# A nanobody on a helix-and-strand face of a monooxygenase-domain protein

A methionine in a helix sits at the heart of this site, and two of the nanobody's loops converge on it. It belongs to an antibiotic biosynthesis monooxygenase domain protein from *Leadbettera azotonutricia*. Structures and outcomes alike were computed here; nobody measured binding.

Target sequence: MKPCSCLLYLFSMLIRYNTAITLIRKDYMVKVIATNYLNPDKAKDAEPIFRELIAATRKEKGCIEYRLFKKNGEPGVYVFIEEWESQPILDKHMASEHFTRLIPQIDKFKIKDMGVQILEEFK

Starting nanobody: QVQLVESGGGLVQAGGSLRLSCAASGFISSSAVLRWYRQAPGKEREWVAAITRRDGSAYYADSVKGRFTISRDNAKNTVYLQMNSLKPEDTAVYYCNVFNLTNANRYKSYWGQGTQVTVSA

Numbering runs sequentially along each chain, so the nanobody positions are not those of a standard antibody scheme.

The methionine is the target's Met94. Around it, the target's helices supply Ala95, Thr100 and Pro104, with Asp91 and Lys92 forming a charged patch nearby. The target's strands add Val116 and Ile118. In the starting model, the nanobody's Val33 (CDR1), Phe99 and Tyr107 (both CDR3) packed against Met94. CDR2 lay over the charged patch, and the framework residues Tyr37 and Trp47 reached Thr100. This design was the first reference.

## 1. S30G and D55N

Ser30, in CDR1, made only slight contact with the target's Asp91. Asp55, in CDR2, sat just as lightly against the target's Lys92. The first mutant changed both, and it was a poorer predicted binder, so the reference stayed as it was. Gly30 still grazed Asp91, while Asn55 now lay near the target's Pro88. Swapping Asp55 for a neutral residue removed a negative charge close to a lysine, which may have contributed, but the two edits were not separated.

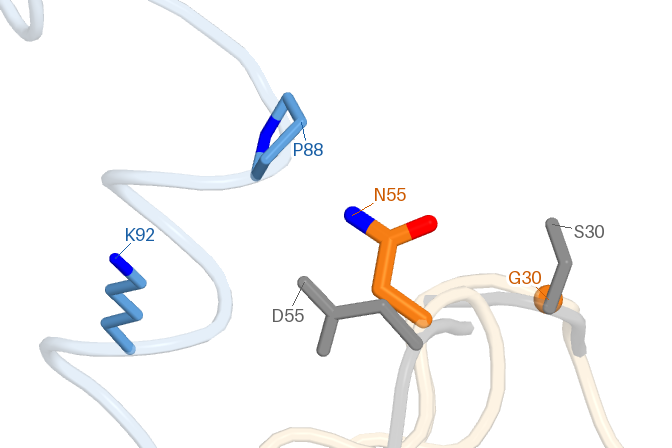
Close-up of D55N and S30G, with the old side chains in gray, the new ones in orange, and the target's Pro88 and Lys92 in blue. Throughout, dashed lines are the polar contacts of just the one model drawn; only those that persist from model to model count as bonds in the text.

## 2. S57V and Y107T

In CDR2, Ser57 packed on the target's Lys92. In CDR3, Tyr107 packed on the target's Met94, Val116 and Ile118. With both replaced, predicted binding was unchanged, and the edits were not carried forward. Val57 had no lasting contact with the target. Thr107 kept its packing on Val116, added Met114, and formed a hydrogen bond between its backbone and that of Met114. The binder's Leu101 also moved onto Met94 and Val116, which may have made up for the lost tyrosine ring.

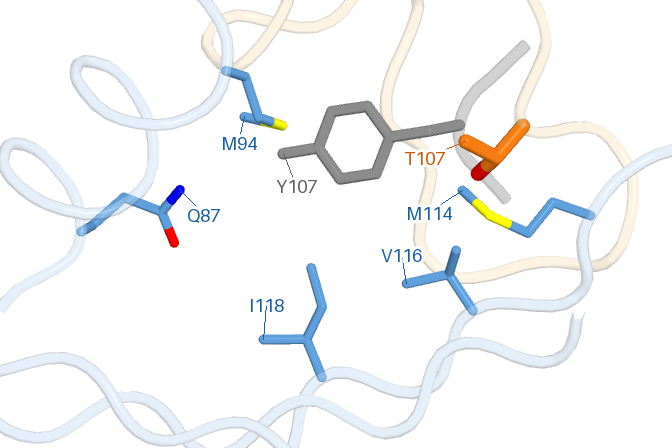
Close-up of Y107T, with the target's Gln87, Met94, Met114, Val116 and Ile118.

## 3. S30D and R35K

This mutant again altered Ser30, at the edge of Asp91, together with Arg35, a CDR1 residue packed on the target's Thr100. It came out ahead in the prediction, and both edits entered the reference. Asp30 touched Asp91 as slightly as serine had. Lys35 stayed packed on Thr100 and gained a hydrogen bond to the backbone of Met94. That new bond is the likelier source of the gain, since lysine keeps the positive charge on a slimmer side chain, but the pair was tested only together.

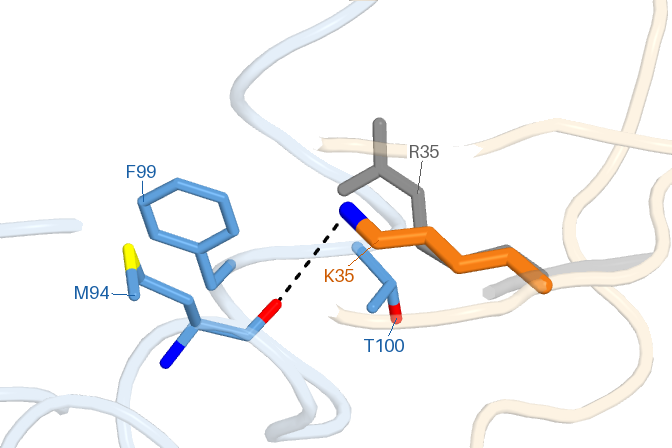
Close-up of R35K, with the target's Met94, Phe99 and Thr100.

## 4. R54W

Arg54, in CDR2, packed on the target's Pro88 and formed a salt bridge with the target's Asp91. Replacing it with tryptophan was computed to be unfavorable, and arginine was kept. The new ring settled on a different part of the target, against Thr22, Arg25 and Lys26. Tyr59 of the binder picked up packing on Lys92, while its Tyr107 let go of Ile118. Tryptophan carries no charge to pair with Asp91, and its new packing probably did not repay that loss.

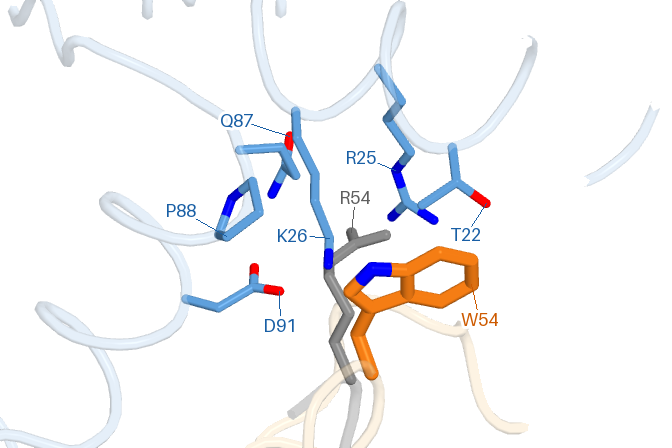
Close-up of R54W, with the target's Thr22, Arg25, Lys26, Gln87, Pro88 and Asp91.

## 5. D30E

Asp30, now part of the reference, made marginal contact with the target's Asp91. The edit lengthened the side chain but kept its negative charge. Predicted binding held level, and aspartate stayed. Glu30 touched Asp91 no more firmly than before. With the same charge and so little contact at stake, a flat result is unsurprising.

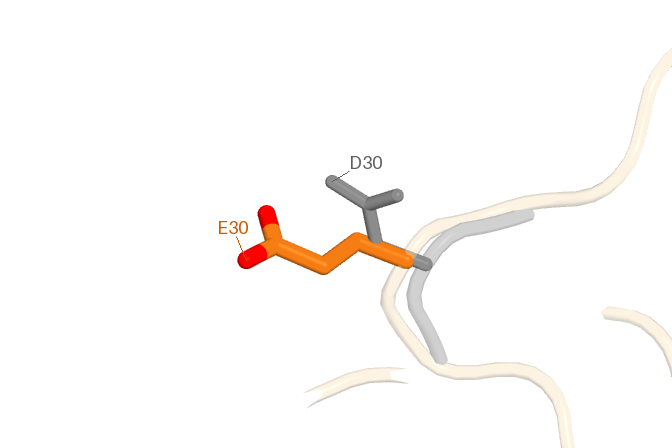
Close-up of D30E, where no target residue is close enough to be drawn.

## 6. K108R

The binder's Lys108, near the end of CDR3, had no lasting contact with the target in the reference model. Arginine in its place made no difference to the calculation, and the lysine was retained. Arg108 found no stable partner either. Exchanging one positive side chain for another, away from any firm contact, gave the prediction little to register.

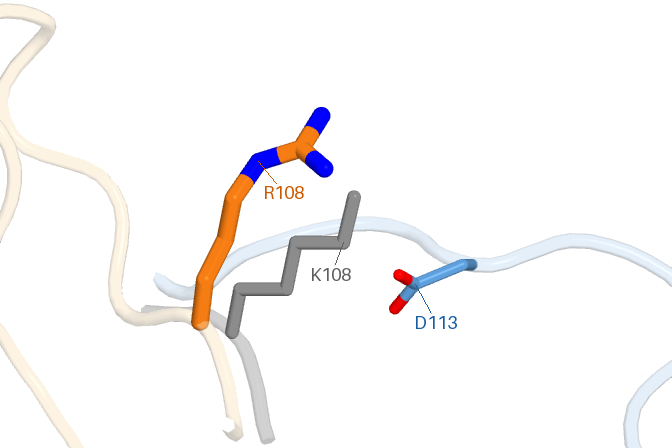
Close-up of K108R, with the target's Asp113.

## 7. D55V

In the reference, the binder's Asp55 formed a salt bridge with the target's Lys92. This mutant put valine there, with no other edit. It was disfavored by the calculation, and Asp55 remained. Val55 made no steady contact with the target. Elsewhere, the binder's Glu44 lost its salt bridge with the target's Lys108, Arg54 its packing on Pro88, and Tyr107 its hydrogen bond to Gln87. Tyr59 gained packing on Lys92. The simplest reading is that an uncharged side chain cannot pair with Lys92, though the wider changes may also have mattered.

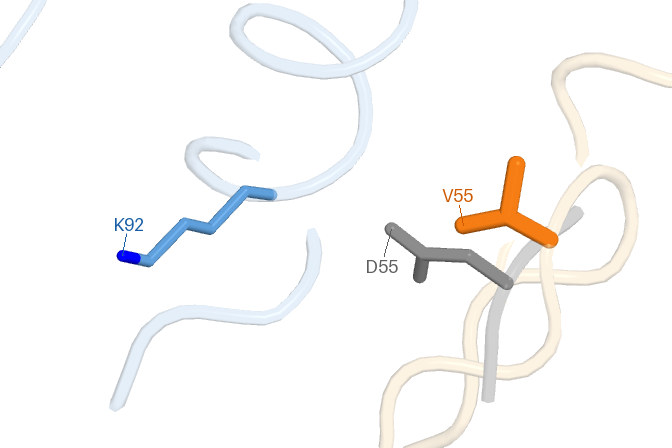
Close-up of D55V, with the target's Lys92.

## 8. V33S and N105Y

Val33, in CDR1, packed on the target's Met94 and Ala95. Asn105, in CDR3, skimmed the target's Val116, Gln117 and Ile118. Together, the two edits made a poorer predicted binder, and neither was kept. Ser33 held on to Ala95 and formed a hydrogen bond to the backbone of Met94, but no longer packed on that methionine. Tyr105 formed a backbone-to-backbone hydrogen bond with Val116. The binder's Tyr107 shifted to Met114, giving up Gln87 and Ile118. Serine is smaller and more polar than valine, a plausible handicap beside Met94, but the result belongs to the pair.

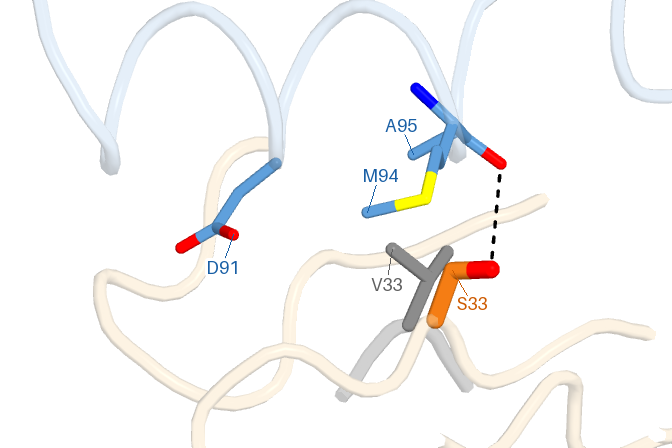
Close-up of V33S, with the target's Asp91, Met94 and Ala95.

## 9. R54I

Here the edit fell again on Arg54, with its packing on Pro88 and its salt bridge to the target's Asp91. With isoleucine, predicted binding was sharply reduced, and arginine stayed in the reference. Ile54 did no more than brush Asp91. Like tryptophan, it cannot offer a positive charge to that acid, and it found no new surface to pack on. That probably explains much of the drop.

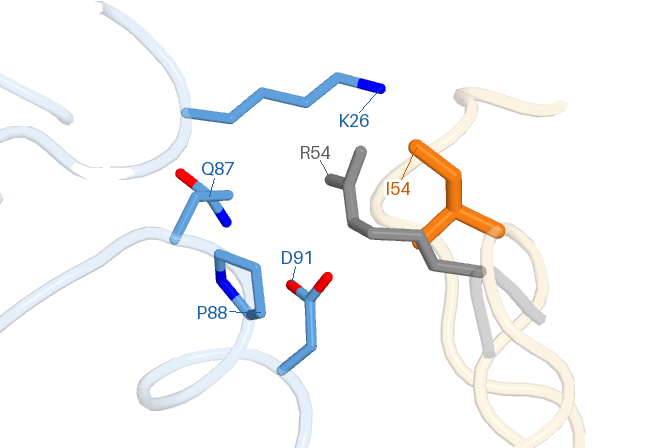
Close-up of R54I, with the target's Lys26, Gln87, Pro88 and Asp91.

## 10. A50P

Ala50, at the start of CDR2, packed on the target's Ala95. Changing it to proline was computed to be favorable, and Pro50 joined the reference. The new residue packed on both Ala95 and Thr100. Nearby, the binder's Lys35 formed a hydrogen bond to Thr100, and Trp47 reached the target's Arg101. Some contacts were given up, including Arg54 on Pro88 and the hydrogen bond from Tyr107 to Gln87. Proline offers more nonpolar surface than alanine, which likely suits this spot.

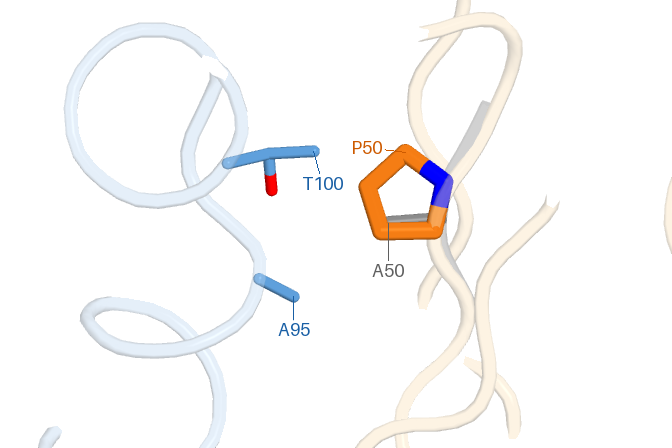
Close-up of A50P, with the target's Ala95 and Thr100.

## 11. Y107R

By this stage, the binder's Tyr107 packed on the target's Met94, Met114 and Val116, and its backbone was hydrogen-bonded to that of Met114. The edit exchanged the aromatic ring for a long, charged side chain. The mutant was a better predicted binder, and Arg107 was carried forward. Arg107 gave up all those contacts and only grazed the target's Asp113. Leu101 of the binder packed on Met94 and Val116 instead, and Lys35 packed on Thr100. Ser31 lost its hydrogen bond to Gln87. A positive charge near Asp113 may have helped, but such light contact does not fully explain the gain.

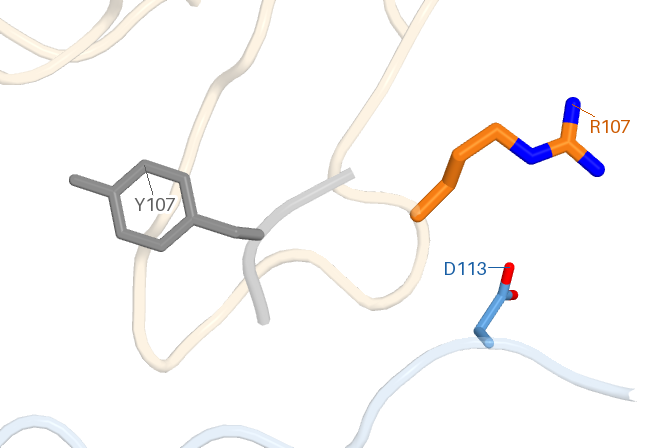
Close-up of Y107R, with the old binder laid onto the new pose and the target's Asp113.

## 12. R107K

Arg107, lightly placed beside the target's Asp113, was replaced by lysine. The calculation could not separate this mutant from the reference, which kept its arginine. Lys107 sat just as lightly against Asp113. The positive charge was preserved, in keeping with the even result.

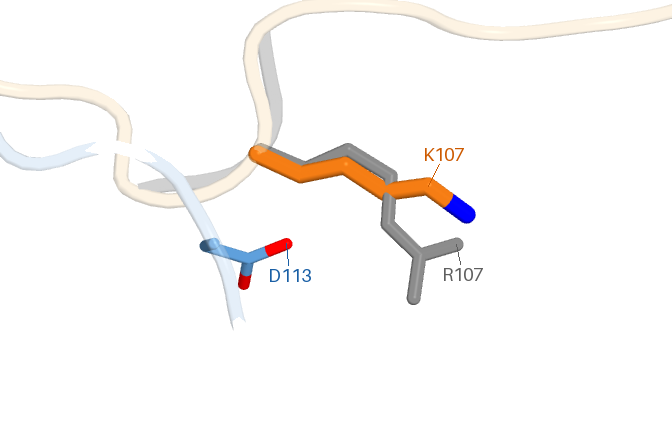
Close-up of R107K, with the target's Asp113.

## 13. T102M

Thr102, in CDR3, made faint contact with the target's Val116 and Ile118. Methionine at this position came out behind in the prediction, so threonine was kept. Met102 had no steady contact with the target. Its neighbor Leu101 lost its packing on Met94 and Ile118, and the binder's Lys35 came off Thr100. Arg107 packed on Met94 instead. The bulkier side chain may have disturbed the loop around Leu101, although that is an inference from the altered contacts.

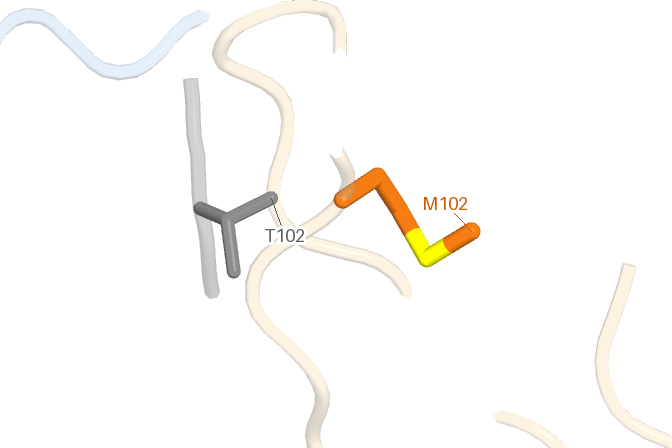
Close-up of T102M, with the old binder laid onto the new pose and no target residue close enough to be drawn.

## 14. P50S and R106A

Pro50 packed on the target's Ala95, and Arg106, in CDR3, lay loosely by the target's Asp113 and Met114. Changing both made a much poorer predicted binder, and the reference was unaltered. Ser50 still packed on Ala95, and Ala106 packed on Met114. The binder's Tyr37, however, lost its hydrogen bond to the backbone of Thr100 and its packing on Pro104, while Lys35 no longer packed on Thr100. Serine is smaller and more polar than proline, which may have weakened this region, but the share of each edit is unknown.

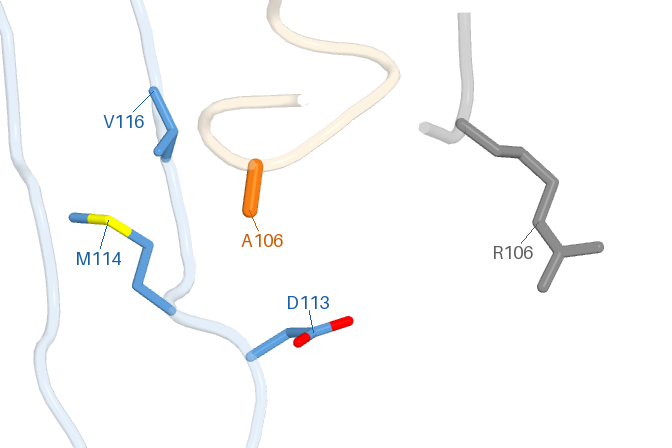
Close-up of R106A, with the old binder laid onto the new pose and the target's Asp113, Met114 and Val116.

## 15. P50A and N103R

This mutant returned position 50 to alanine and also changed Asn103. That CDR3 residue packed on the target's Ile118 and formed a hydrogen bond to its backbone. Predicted binding was greatly reduced, and both original residues were retained. Ala50 still packed on Ala95, but Arg103 had no steady contact with the target. Lys35 lost its hydrogen bond to Thr100, and Trp47 its packing on Arg101. Losing the asparagine's contacts with Ile118 probably contributed, alongside the smaller residue at position 50.

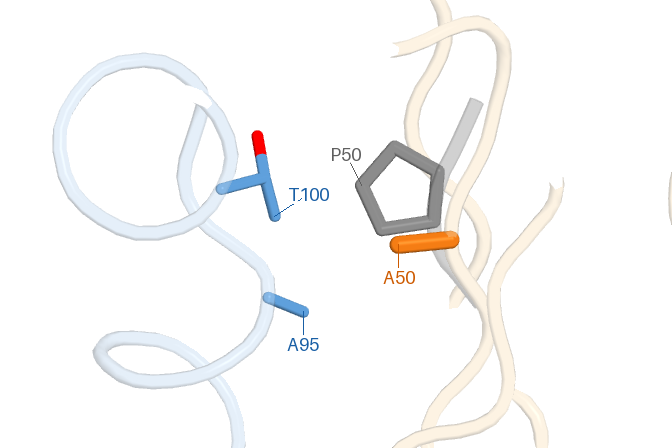
Close-up of P50A, with the target's Ala95 and Thr100.

## 16. P50R and L101P

Pro50 was again on the target's Ala95, while Leu101, in CDR3, packed on the target's Met94, Val116 and Ile118. With arginine and proline in their places, the mutant was strongly disfavored by the calculation and was dropped. The model did not settle on a trustworthy arrangement, so its new contacts cannot be read. A large charged residue at position 50 and the loss of leucine's nonpolar side chain are both plausible causes, and nothing here separates them.

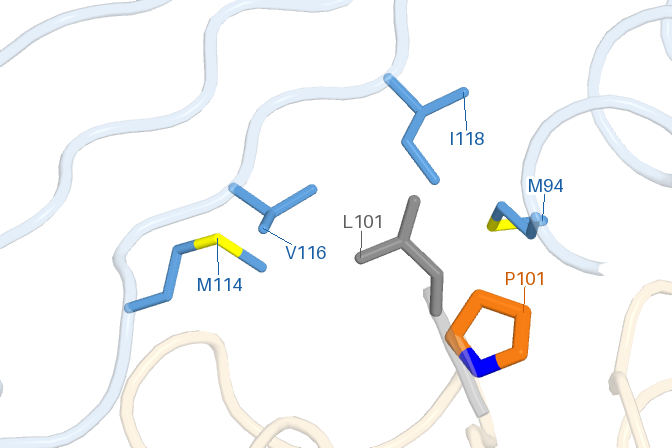
Close-up of L101P, with the variant laid onto the earlier design's pose and the target's Met94, Met114, Val116 and Ile118.

## 17. T52E

Thr52, in CDR2, packed on the target's Asp91. Glutamate in its place was computed to be highly unfavorable, and threonine stayed. Glu52 did form a salt bridge with the target's Lys92 and packed on Lys92 and Ala95. Meanwhile, Asn103 lost its hydrogen bond to the backbone of Ile118, and the binder's Lys108 moved from Met114 and Val116 to a salt bridge with Asp113. An added negative charge close to Asp91 is a likely penalty, one the bond to Lys92 apparently did not offset.

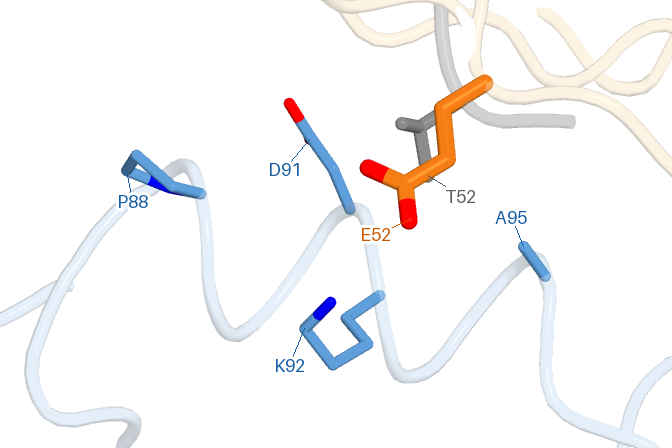
Close-up of T52E, with the target's Pro88, Asp91, Lys92 and Ala95.

## The best design

The best design was the reference left standing after T52E: the starting nanobody with S30D, R35K, A50P and Y107R. It is a far better predicted binder than the start, and its modelled interface is confident, though whether it binds in reality is unknown.

Final nanobody: QVQLVESGGGLVQAGGSLRLSCAASGFISDSAVLKWYRQAPGKEREWVAPITRRDGSAYYADSVKGRFTISRDNAKNTVYLQMNSLKPEDTAVYYCNVFNLTNANRRKSYWGQGTQVTVSA

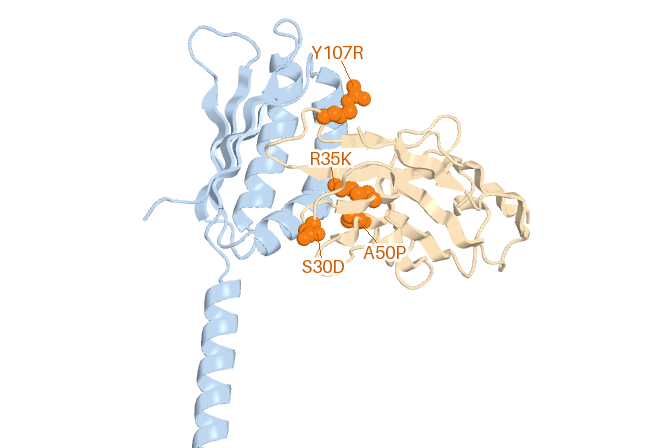
The whole final complex, with the target in pale blue, the binder in pale orange, and the side chains that differ from the start as orange spheres.

## What this target wants from a binder

The predictions favor a nonpolar center with matched charges at its edge. Around the target's Met94 and Ala95, the final model uses the binder's Val33, Pro50, Phe99 and Leu101. Position 50 has the clearest lesson: proline beat alanine when tested alone. Serine, alanine and arginine all accompanied large losses there later, each with a second edit. Leu101 also packs on the target's Val116 and Ile118, and Asn103 binds the backbone of Ile118. Replacing either came with a large loss, but never in isolation. The neighboring Thr102 is best left small, as methionine there was unfavorable by itself.

Over the target's charged patch, the predictions favor arginine at position 54, facing Asp91, and aspartate at position 55, facing Lys92. Both uncharged replacements for Arg54 did worse, as did valine at position 55. Asparagine at 55 also fared worse, though alongside S30G. Threonine suits position 52, where glutamate was heavily penalized despite gaining a partner.

Lysine at position 35 reaches Thr100 and the backbone of Met94, but its benefit was never separated from that of S30D. At position 30, aspartate and glutamate were equivalent, and the contacts do not show why an acid there should help. At position 107, a positive charge is favored over tyrosine, with arginine and lysine equivalent.

The things to avoid are uncharged residues opposite Asp91 and Lys92, extra negative charge pressed against Asp91, and, more tentatively, small polar or charged residues facing Ala95.